Interviewer: A glutamate sits on a helix of this bacterial SirA-like protein, a charged residue in a largely hydrophobic site. An antibody Fv is modelled against it.

The target sequence is: MNSRSEPNAKFDGGETGCGELLLDLLLFMRQQPADAVVEVRALDAGAPLEIPAWCRLTKHELISMDHPLYIIKKPDQNGNSNE

The starting Fv is: VH: EVQLQESGPSLVKPSQTLSLTCSVTGDSSTSSSLSWIRKFPGNKLEYMGYILSIGITNYHPSLKSRISITRDTSKNQHYLQLSSVTTEDTATYYCANIGGEYWGEGTLVTVSA VL: DIVLTQSPATLSVTPGDSVSLSCRASQSVNNNLHWYQQKSHESPRLLIKYAKILASGIPSRFSGSGSGTDFTLSINSVETEDFGMYFCQQLDYDLITFGGGTKLEIK

Here is the predicted structure of the unmutated complex.
Amino acid sequence: MNSRSEPNAKFDGGETGCGELLLDLLLFMRQQPADAVVEVRALDAGAPLEIPAWCRLTKHELISMDHPLYIIKKPDQNGNSNE
Amino acid sequence: EVQLQESGPSLVKPSQTLSLTCSVTGDSSTSSSLSWIRKFPGNKLEYMGYILSIGITNYHPSLKSRISITRDTSKNQHYLQLSSVTTEDTATYYCANIGGEYWGEGTLVTVSA
Amino acid sequence: DIVLTQSPATLSVTPGDSVSLSCRASQSVNNNLHWYQQKSHESPRLLIKYAKILASGIPSRFSGSGSGTDFTLSINSVETEDFGMYFCQQLDYDLITFGGGTKLEIK
Repeated sequence: MNSRSEPNAKFDGGETGCGELLLDLLLFMRQQPADAVVEVRALDAGAPLEIPAWCRLTKHELISMDHPLYIIKKPDQNGNSNE
Repeated sequence: EVQLQESGPSLVKPSQTLSLTCSVTGDSSTSSSLSWIRKFPGNKLEYMGYILSIGITNYHPSLKSRISITRDTSKNQHYLQLSSVTTEDTATYYCANIGGEYWGEGTLVTVSA
Repeated sequence: DIVLTQSPATLSVTPGDSVSLSCRASQSVNNNLHWYQQKSHESPRLLIKYAKILASGIPSRFSGSGSGTDFTLSINSVETEDFGMYFCQQLDYDLITFGGGTKLEIK
């Protein structure tokens, strides 16, 4: 059982621009199990705008945002977060 | 190397629509998201709005009834439309990536009868 | 909406002086505060990102400090090419705003 301080996986986008980073993140998240909690590191200055918007569009839960670190949760198989 | 270049008319009449194009060359990651900024006489900057990589737009509240930011990713171009202009819209208009690392040269648009 | 107040409006100095420019936010922006330089007839140039991180290609005489609501851009030993306008910017995912600017001019 993982606490919220211990994510299931980490994704390091580095300095990659958000256009490419979000595609890479989508592919990475497809490999994760439902409800996975992932720590995302994104150094691009646009990330505070892009990552929350991406989460809303893809139905991922944004658990916390403290640039350059973001904690997100993958939806279950029906596209729901938190359930 | 990323390059941004604004183009469009330098003179627009009141009540018309101001239309500008930003052409992006170089890094493809900056061609999917962009922002528009203007500098008024008197050296004041106003952030007008942006379009994100995923296509979501956000606009300055004072402009949201008159502004449209769109893009054509196949042409690596972004577009600004500002309707119902007045002389108070006279400014130098810039496009820039959202992080502010790359800016166009700017284009002066004068709104005058 | 977040208002950024820059002070002083104008700062007159001699080359070689060290200076500090202030930016105060009306509410906390954490570290999401960025600094730009704009010289006459040029586009803005990013100097500092996220309050403290020097942008690529920027000389080390520039530095940034602060968090929350109070931020400072420091220039150690001003050079003649440093004269111009300085703007702070906060990056809120709902609304991005600039400060009113500080003009750095030769005394």

How do they meet?

Designer: All structures and outcomes here are computed, with no measurement to confirm them. Antibody residues carry H: or L: for the heavy or light chain, target residues have no prefix, and numbering is sequential along each chain.

The glutamate is E50. In CDR-H2, H:S53 hydrogen-bonds to it, H:L52 lies against L49 and E50, and H:I54 meets A53, W54 and L57. H:Y50, H:I98 and L:I96 gather around L49, while L:Y50 reaches A45, P48 and H67.

Interviewer: What happens with H:S53F?

Designer: The serine bonds to E50 through both side chain and backbone. This substitution scores below the starting design, which remains the reference, meaning the best design so far. No reliable pose emerges, so the lost hydroxyl is only a possible cause.

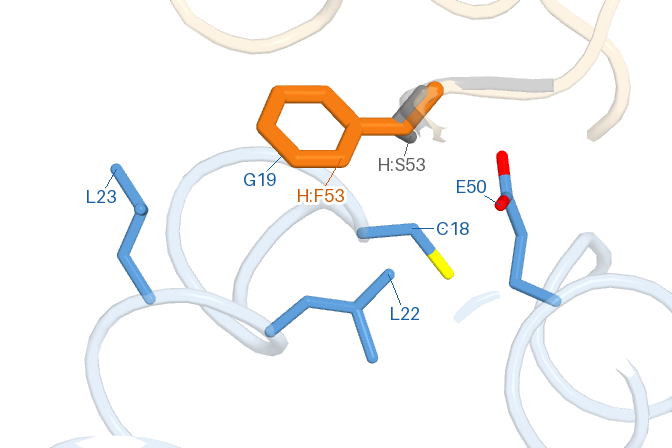
H:S53F near G19, L22, L23 and E50, with the old side chain gray, the new one orange and target residues blue. Only one of the repeated predictions is pictured each time, with dashes for its possible hydrogen bonds; the text counts only contacts that most of the models share.

Interviewer: And L:Y50M with L:L91D?

Designer: The tyrosine rests on P48 and H67 and hydrogen-bonds to H67 and the A45 backbone; the leucine grazes A45 and L49. The pair is predicted to be neutral and is not kept. Methionine finds no stable contact and aspartate only brushes L49, suggesting that the tyrosine's bonds are dispensable.

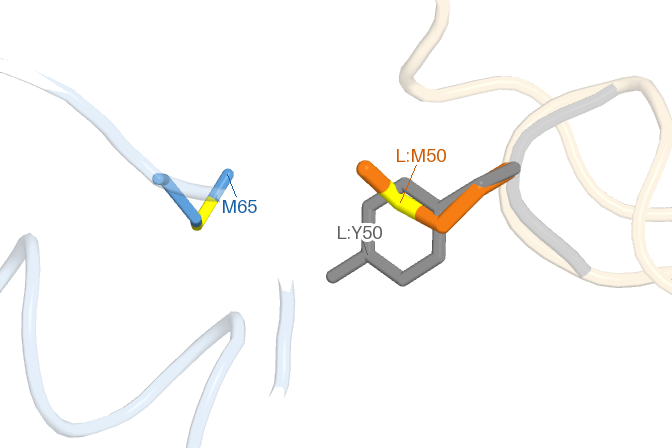
L:Y50M with target M65, the old binder superimposed on the new pose.

Interviewer: What about L:D94E in CDR-L3?

Designer: The aspartate only skims L49. The variant scores level with the reference, which stays. The longer glutamate just reaches R56 and L:Y93 gains contact with P52, apparently too little to matter.

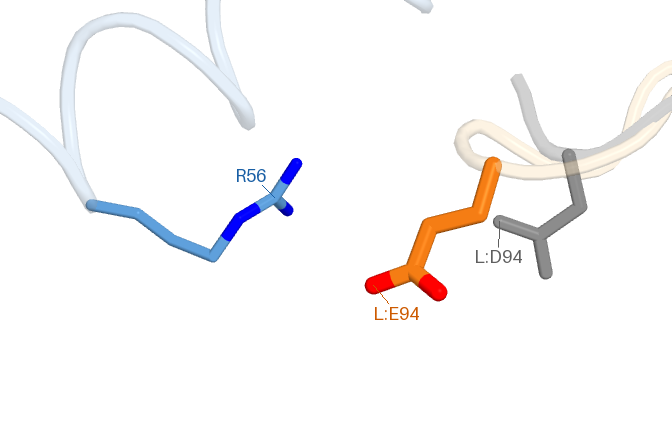
L:D94E with target R56.

Interviewer: How does H:S53F fare alongside H:I56V and L:D92G?

Designer: Beforehand, H:S53 has its bonds to E50, H:I56 grazes A53, and L:D92 has no stable partner. Together the substitutions are predicted to be beneficial, and all three enter the reference.

H:F53 keeps the backbone bond to E50 and lays its ring on G19 and L22. H:V56 makes no lasting contact, L:G92 brushes M65, and L:N31 gains a hydrogen bond to the H67 backbone. Since the phenylalanine is deleterious alone, one or both companions may let it settle onto this hydrophobic surface.

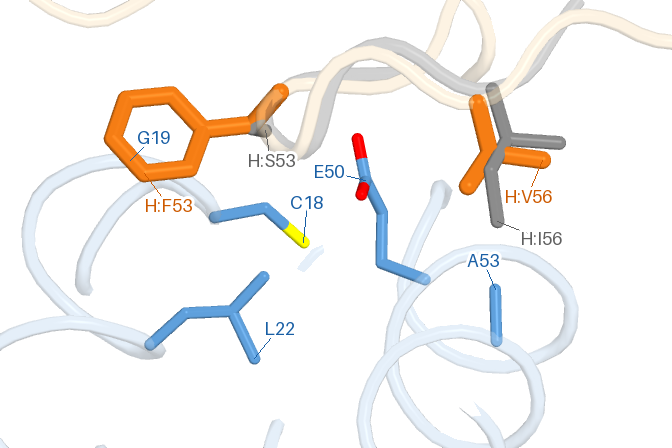
H:S53F and H:I56V with G19, L22, E50 and A53.

Interviewer: Next come H:L52K, H:E101Y and L:Y50H. What do they do?

Designer: H:L52 covers L49 and E50, H:E101 skims A45, and L:Y50 contacts A45, P48 and H67, bonding to the A45 backbone. This round scores far below the reference, and the complex cannot be placed with confidence. Burying a lysine beside L49 could be costly, but the three effects cannot be separated.

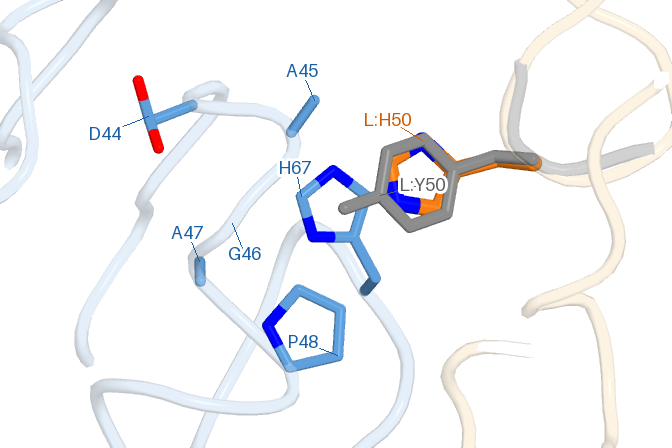
L:Y50H near A45, P48 and H67, the variant superimposed on the earlier design's pose.

Interviewer: And H:I54F by itself?

Designer: The isoleucine sits against A53, W54 and L57. Phenylalanine scores above the reference and is carried forward. It keeps W54 and L57 and trades A53 for L22 and L23, while H:I98 picks up L49. The larger ring probably suits the site because it spans hydrophobic residues from two helical stretches.

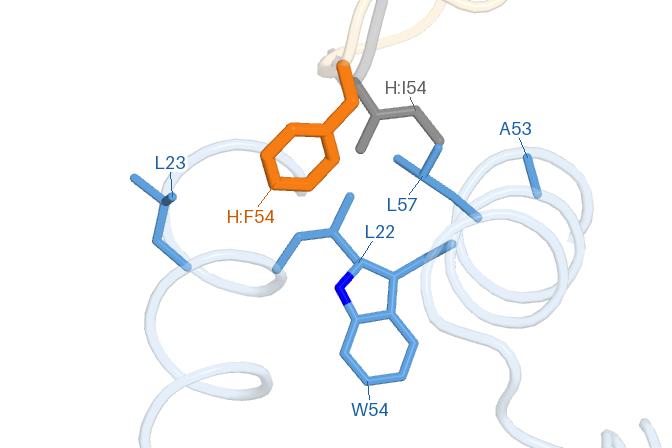
H:I54F among L22, L23, A53, W54 and L57.

Interviewer: What if H:F53S and H:F54I are combined with L:L95P?

Designer: Between them, the rings cover G19, L22, L23, W54 and L57, whereas L:L95 has no consistent contact. The combination is predicted to be strongly deleterious. Serine and isoleucine resume their original contacts and proline adds none; the L:N31 bond to H67 and the L:N32 contact with P48 disappear. Uncovering L22 and L23 is a likely cost, though proline may also distort CDR-L3.

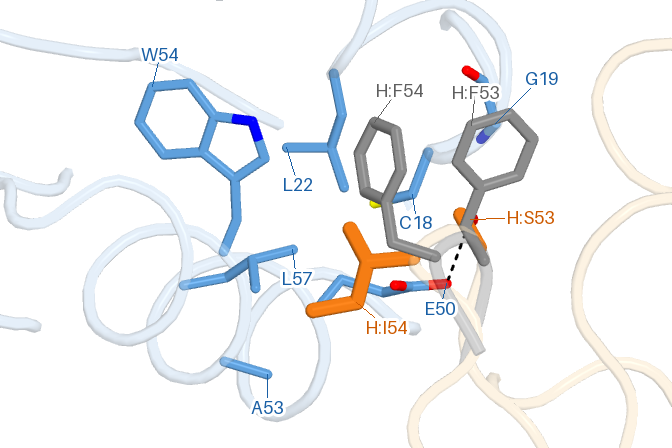
H:F54I and H:F53S with G19, L22, E50, W54 and L57.

Interviewer: How does H:L52T do?

Designer: It replaces the leucine lying on L49 and E50, and the prediction is neutral, so the reference stands. Threonine touches E50 and A53, H:V56 reaches A53 and L57, and H:I98 exchanges G46 for E50. Neighbours seem to make up for the smaller side chain.

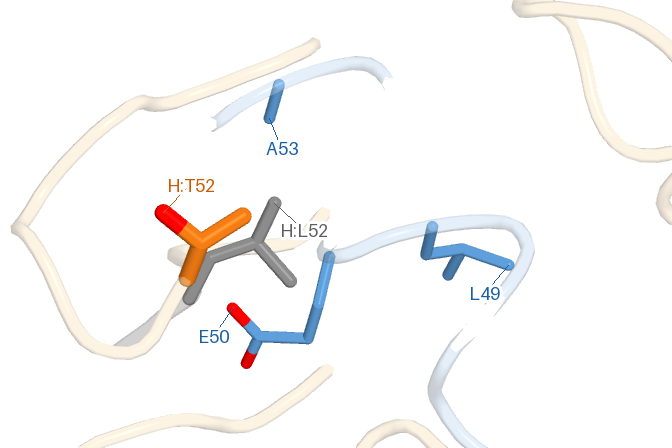
H:L52T beside L49, E50 and A53.

Interviewer: And H:L52T together with L:D94E?

Designer: In this reference, H:L52 still meets L49 and E50, and L:D94 forms a salt bridge with R56. The pair scores about the same and is set aside. Threonine touches E50 and H:V56 again gains A53 and L57, but glutamate scarcely reaches R56 and L:N32 leaves P48. Gains and losses may cancel.

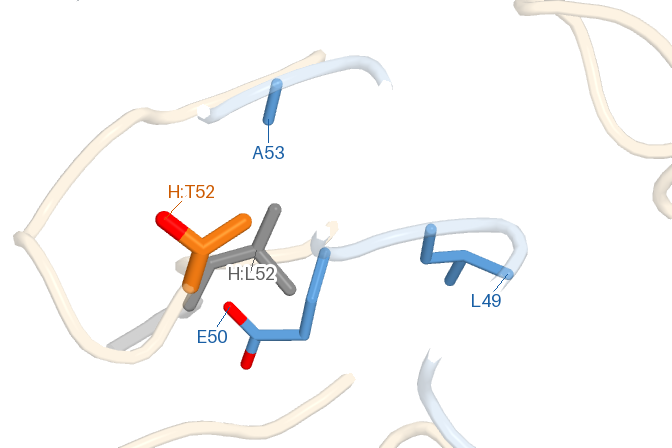
H:L52T with target residues L49, E50 and A53.

Interviewer: What about H:S33V with H:Y50L?

Designer: H:S33, in CDR-H1, hydrogen-bonds to E50, and H:Y50 leans on L49. Replacing both is predicted to be deleterious. The new side chains only graze those partners. The light chain also loses bonds to the A45 and H67 backbones and a P48 contact, although L:Y50 gains a bond to H67. Valine has no hydroxyl to offer a carboxylate and leucine has less reach than tyrosine, so either could be responsible.

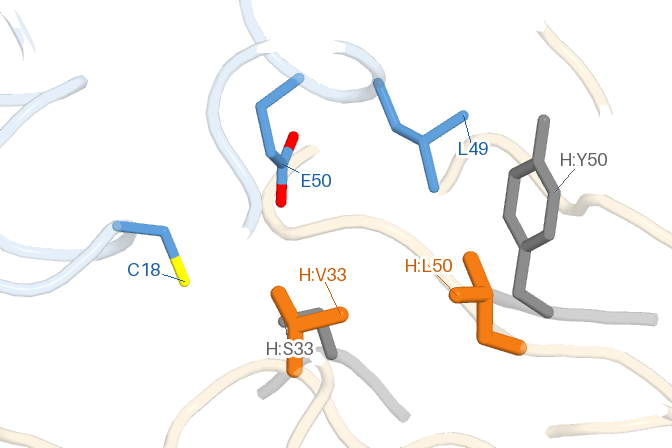
H:S33V and H:Y50L with C18, L49 and E50.

Interviewer: Then H:L52H, H:F54D and H:G99Y?

Designer: The leucine contacts L49 and E50, the phenylalanine lies among L22, L23, W54 and L57, and the glycine skims A45 and G46. The variant falls far below the reference and yields no trustworthy pose. A carboxylate in the hydrophobic patch is a plausible cause, as is crowding by either new ring.

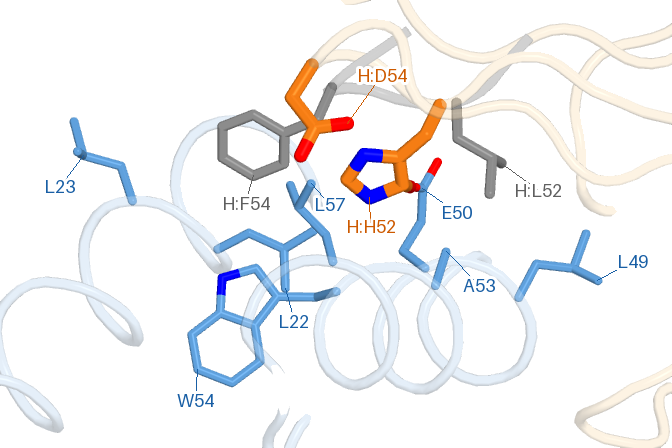
H:L52H and H:F54D with L22, L23, L49, E50, W54 and L57.

Interviewer: What does H:S29K do?

Designer: The serine makes only glancing contact with G19. Lysine is predicted to be neutral and is not adopted. It finds no stable partner, probably because this position lies at the rim, where a charge can stay in water.

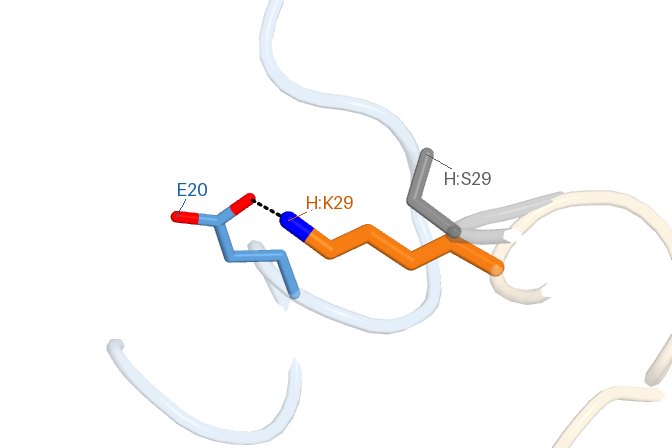
H:S29K with target E20.

Interviewer: And H:L52Y?

Designer: With tyrosine replacing the leucine over L49 and E50, the design scores below the reference. The ring touches L49, E50 and A53, and H:Y50 gains a bond to E50. However, H:S33 loses its own bond to E50, and both H:F53 and H:F54 lose L23. The extra bulk appears to displace useful neighbours.

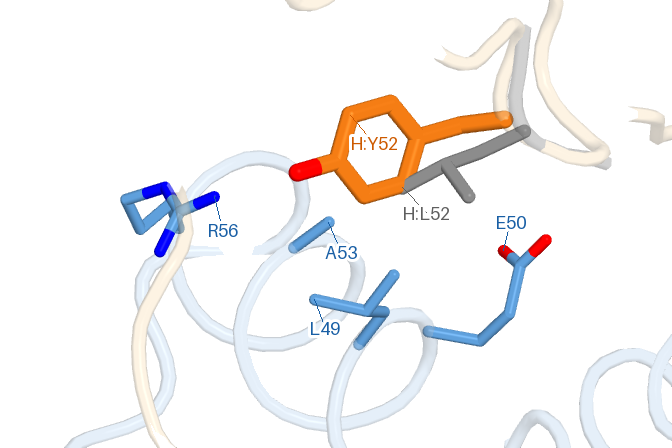
H:L52Y with L49, E50, A53 and R56.

Interviewer: How does H:L52F compare?

Designer: The same leucine contacts, L49 and E50, are at stake. This one is predicted to be strongly deleterious, with no dependable pose to inspect. An aromatic ring seems too large here, though the contacts do not explain why phenylalanine fares worse than tyrosine.

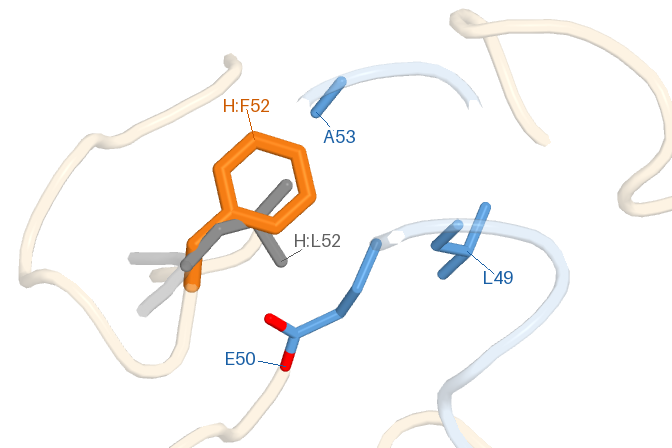
H:L52F beside L49, E50 and A53.

Interviewer: What comes of combining H:L52T, L:Y50M and L:D94E?

Designer: H:L52 starts on L49 and E50; L:Y50 lies on A45, P48 and H67, with its bond to the A45 backbone; L:D94 pairs with R56. The trio scores above the reference and replaces it.

Threonine touches E50, methionine covers P48 and H67, and glutamate holds the salt bridge. H:V56 gains A53 and L57, H:I98 moves from G46 to E50, and L:N32 leaves P48. The other two substitutions are neutral as a pair, so methionine makes the difference in this setting, although it shows no benefit earlier with L:L91D. Perhaps its flexibility lets the others fit.

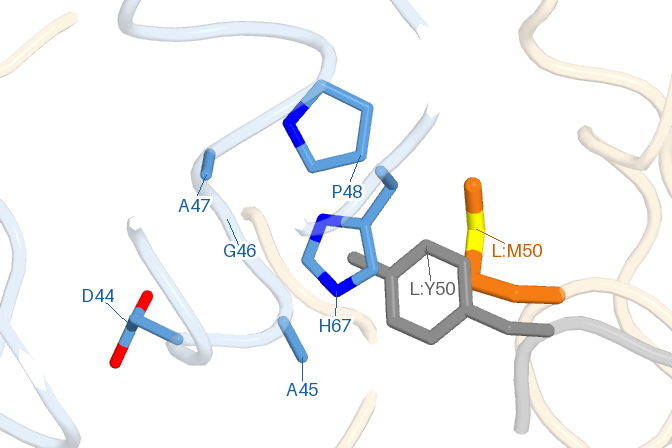
L:Y50M near D44, A45, P48 and H67.

Interviewer: From there, what about H:T52R, H:F53W and L:M50N?

Designer: The threonine touches E50, the phenylalanine covers G19 and L23 while its backbone bonds to E50, and the methionine meets P48 and H67. The result scores far below the reference, and its pose is uncertain. Arginine and tryptophan may overfill the space around E50, and asparagine offers less nonpolar surface, but none can be singled out.

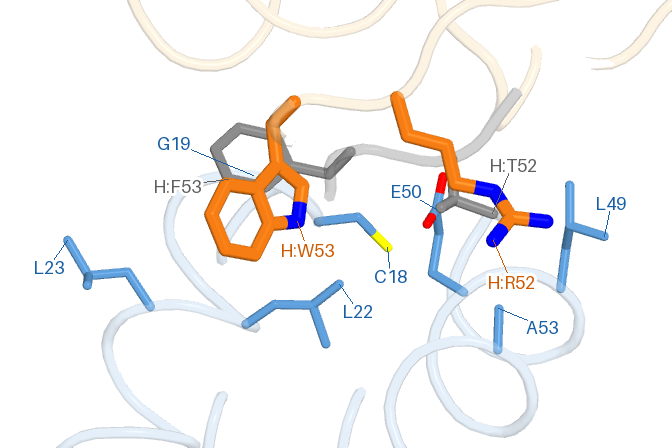
H:F53W and H:T52R with G19, L22, L23, L49 and E50.

Interviewer: And H:N58G with H:G100L?

Designer: Neither original residue has a lasting contact with the target. The pair is predicted to be beneficial and joins the reference. The new residues make no stable contact either. Elsewhere, H:Y50 bonds to R56, L:N30 bonds to D66 and H:F53 regains L22, while L:M50 loses P48 and L:E94 loses its salt bridge. The effect is presumably indirect, perhaps through loop shape.

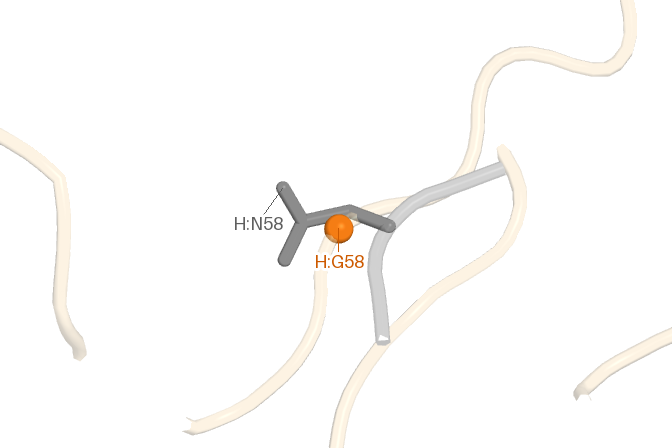
H:N58G, with no target residue near enough to draw.

Interviewer: What happens with H:G99N, L:N32V and L:L91Q?

Designer: H:G99 skims A45 and G46, L:N32 brushes D66 and H67, and L:L91 rests on P48 and L49. These substitutions are predicted to be strongly deleterious. Asparagine contacts A45, but valine has no steady partner and glutamine only grazes P48 and L49. H:F53 also loses L22, H:I98 loses E50 and H:E101 loses A45. A side chain at H:99 may shift the fit. Losing the leucine could contribute too, although L:L91D is tolerated in an earlier setting.

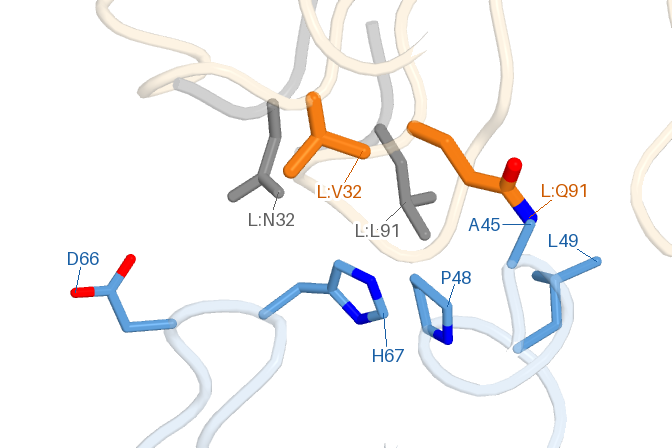
L:L91Q and L:N32V with A45, P48, L49, D66 and H67.

Interviewer: Which design is best overall?

Designer: The one carrying H:L52T, H:S53F, H:I54F, H:I56V, H:N58G, H:G100L, L:Y50M, L:D92G and L:D94E. It scores far above the start, and its interface is predicted with confidence.

Its sequence is: VH: EVQLQESGPSLVKPSQTLSLTCSVTGDSSTSSSLSWIRKFPGNKLEYMGYITFFGVTGYHPSLKSRISITRDTSKNQHYLQLSSVTTEDTATYYCANIGLEYWGEGTLVTVSA VL: DIVLTQSPATLSVTPGDSVSLSCRASQSVNNNLHWYQQKSHESPRLLIKMAKILASGIPSRFSGSGSGTDFTLSINSVETEDFGMYFCQQLGYELITFGGGTKLEIK

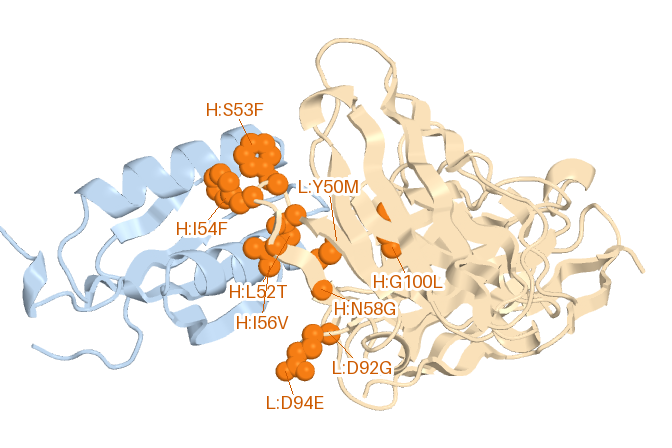
The whole final complex, with the target pale blue, the binder pale orange and side chains that differ from the start as orange spheres.

Interviewer: So what does this target want from a binder?

Designer: The predictions favor an interface centred on CDR-H2. Phenylalanines at H:53 and H:54 cover G19, L22, L23, W54 and L57, though the first helps only in company, and H:V56 adds contact with A53 and L57. E50 suits hydrogen-bond donors, here the H:S33 hydroxyl and the H:53 backbone, with a modest side chain such as threonine or leucine at H:52.

Around L49, the models keep the nonpolar surfaces of H:Y50, H:I98, L:L91 and L:I96. At the edge, L:M50 meets H67 and hydrogen bonds reach R56 and D66, while H:E101 remains near the like-charged D44.

Avoid aromatic bulk at H:52. Combined substitutions also argue, less directly, against long positive residues there, charge at H:54 and replacing the glycine at H:99. Finally, judge substitutions in context, because several that are neutral or deleterious alone belong to the design the predictions favor most.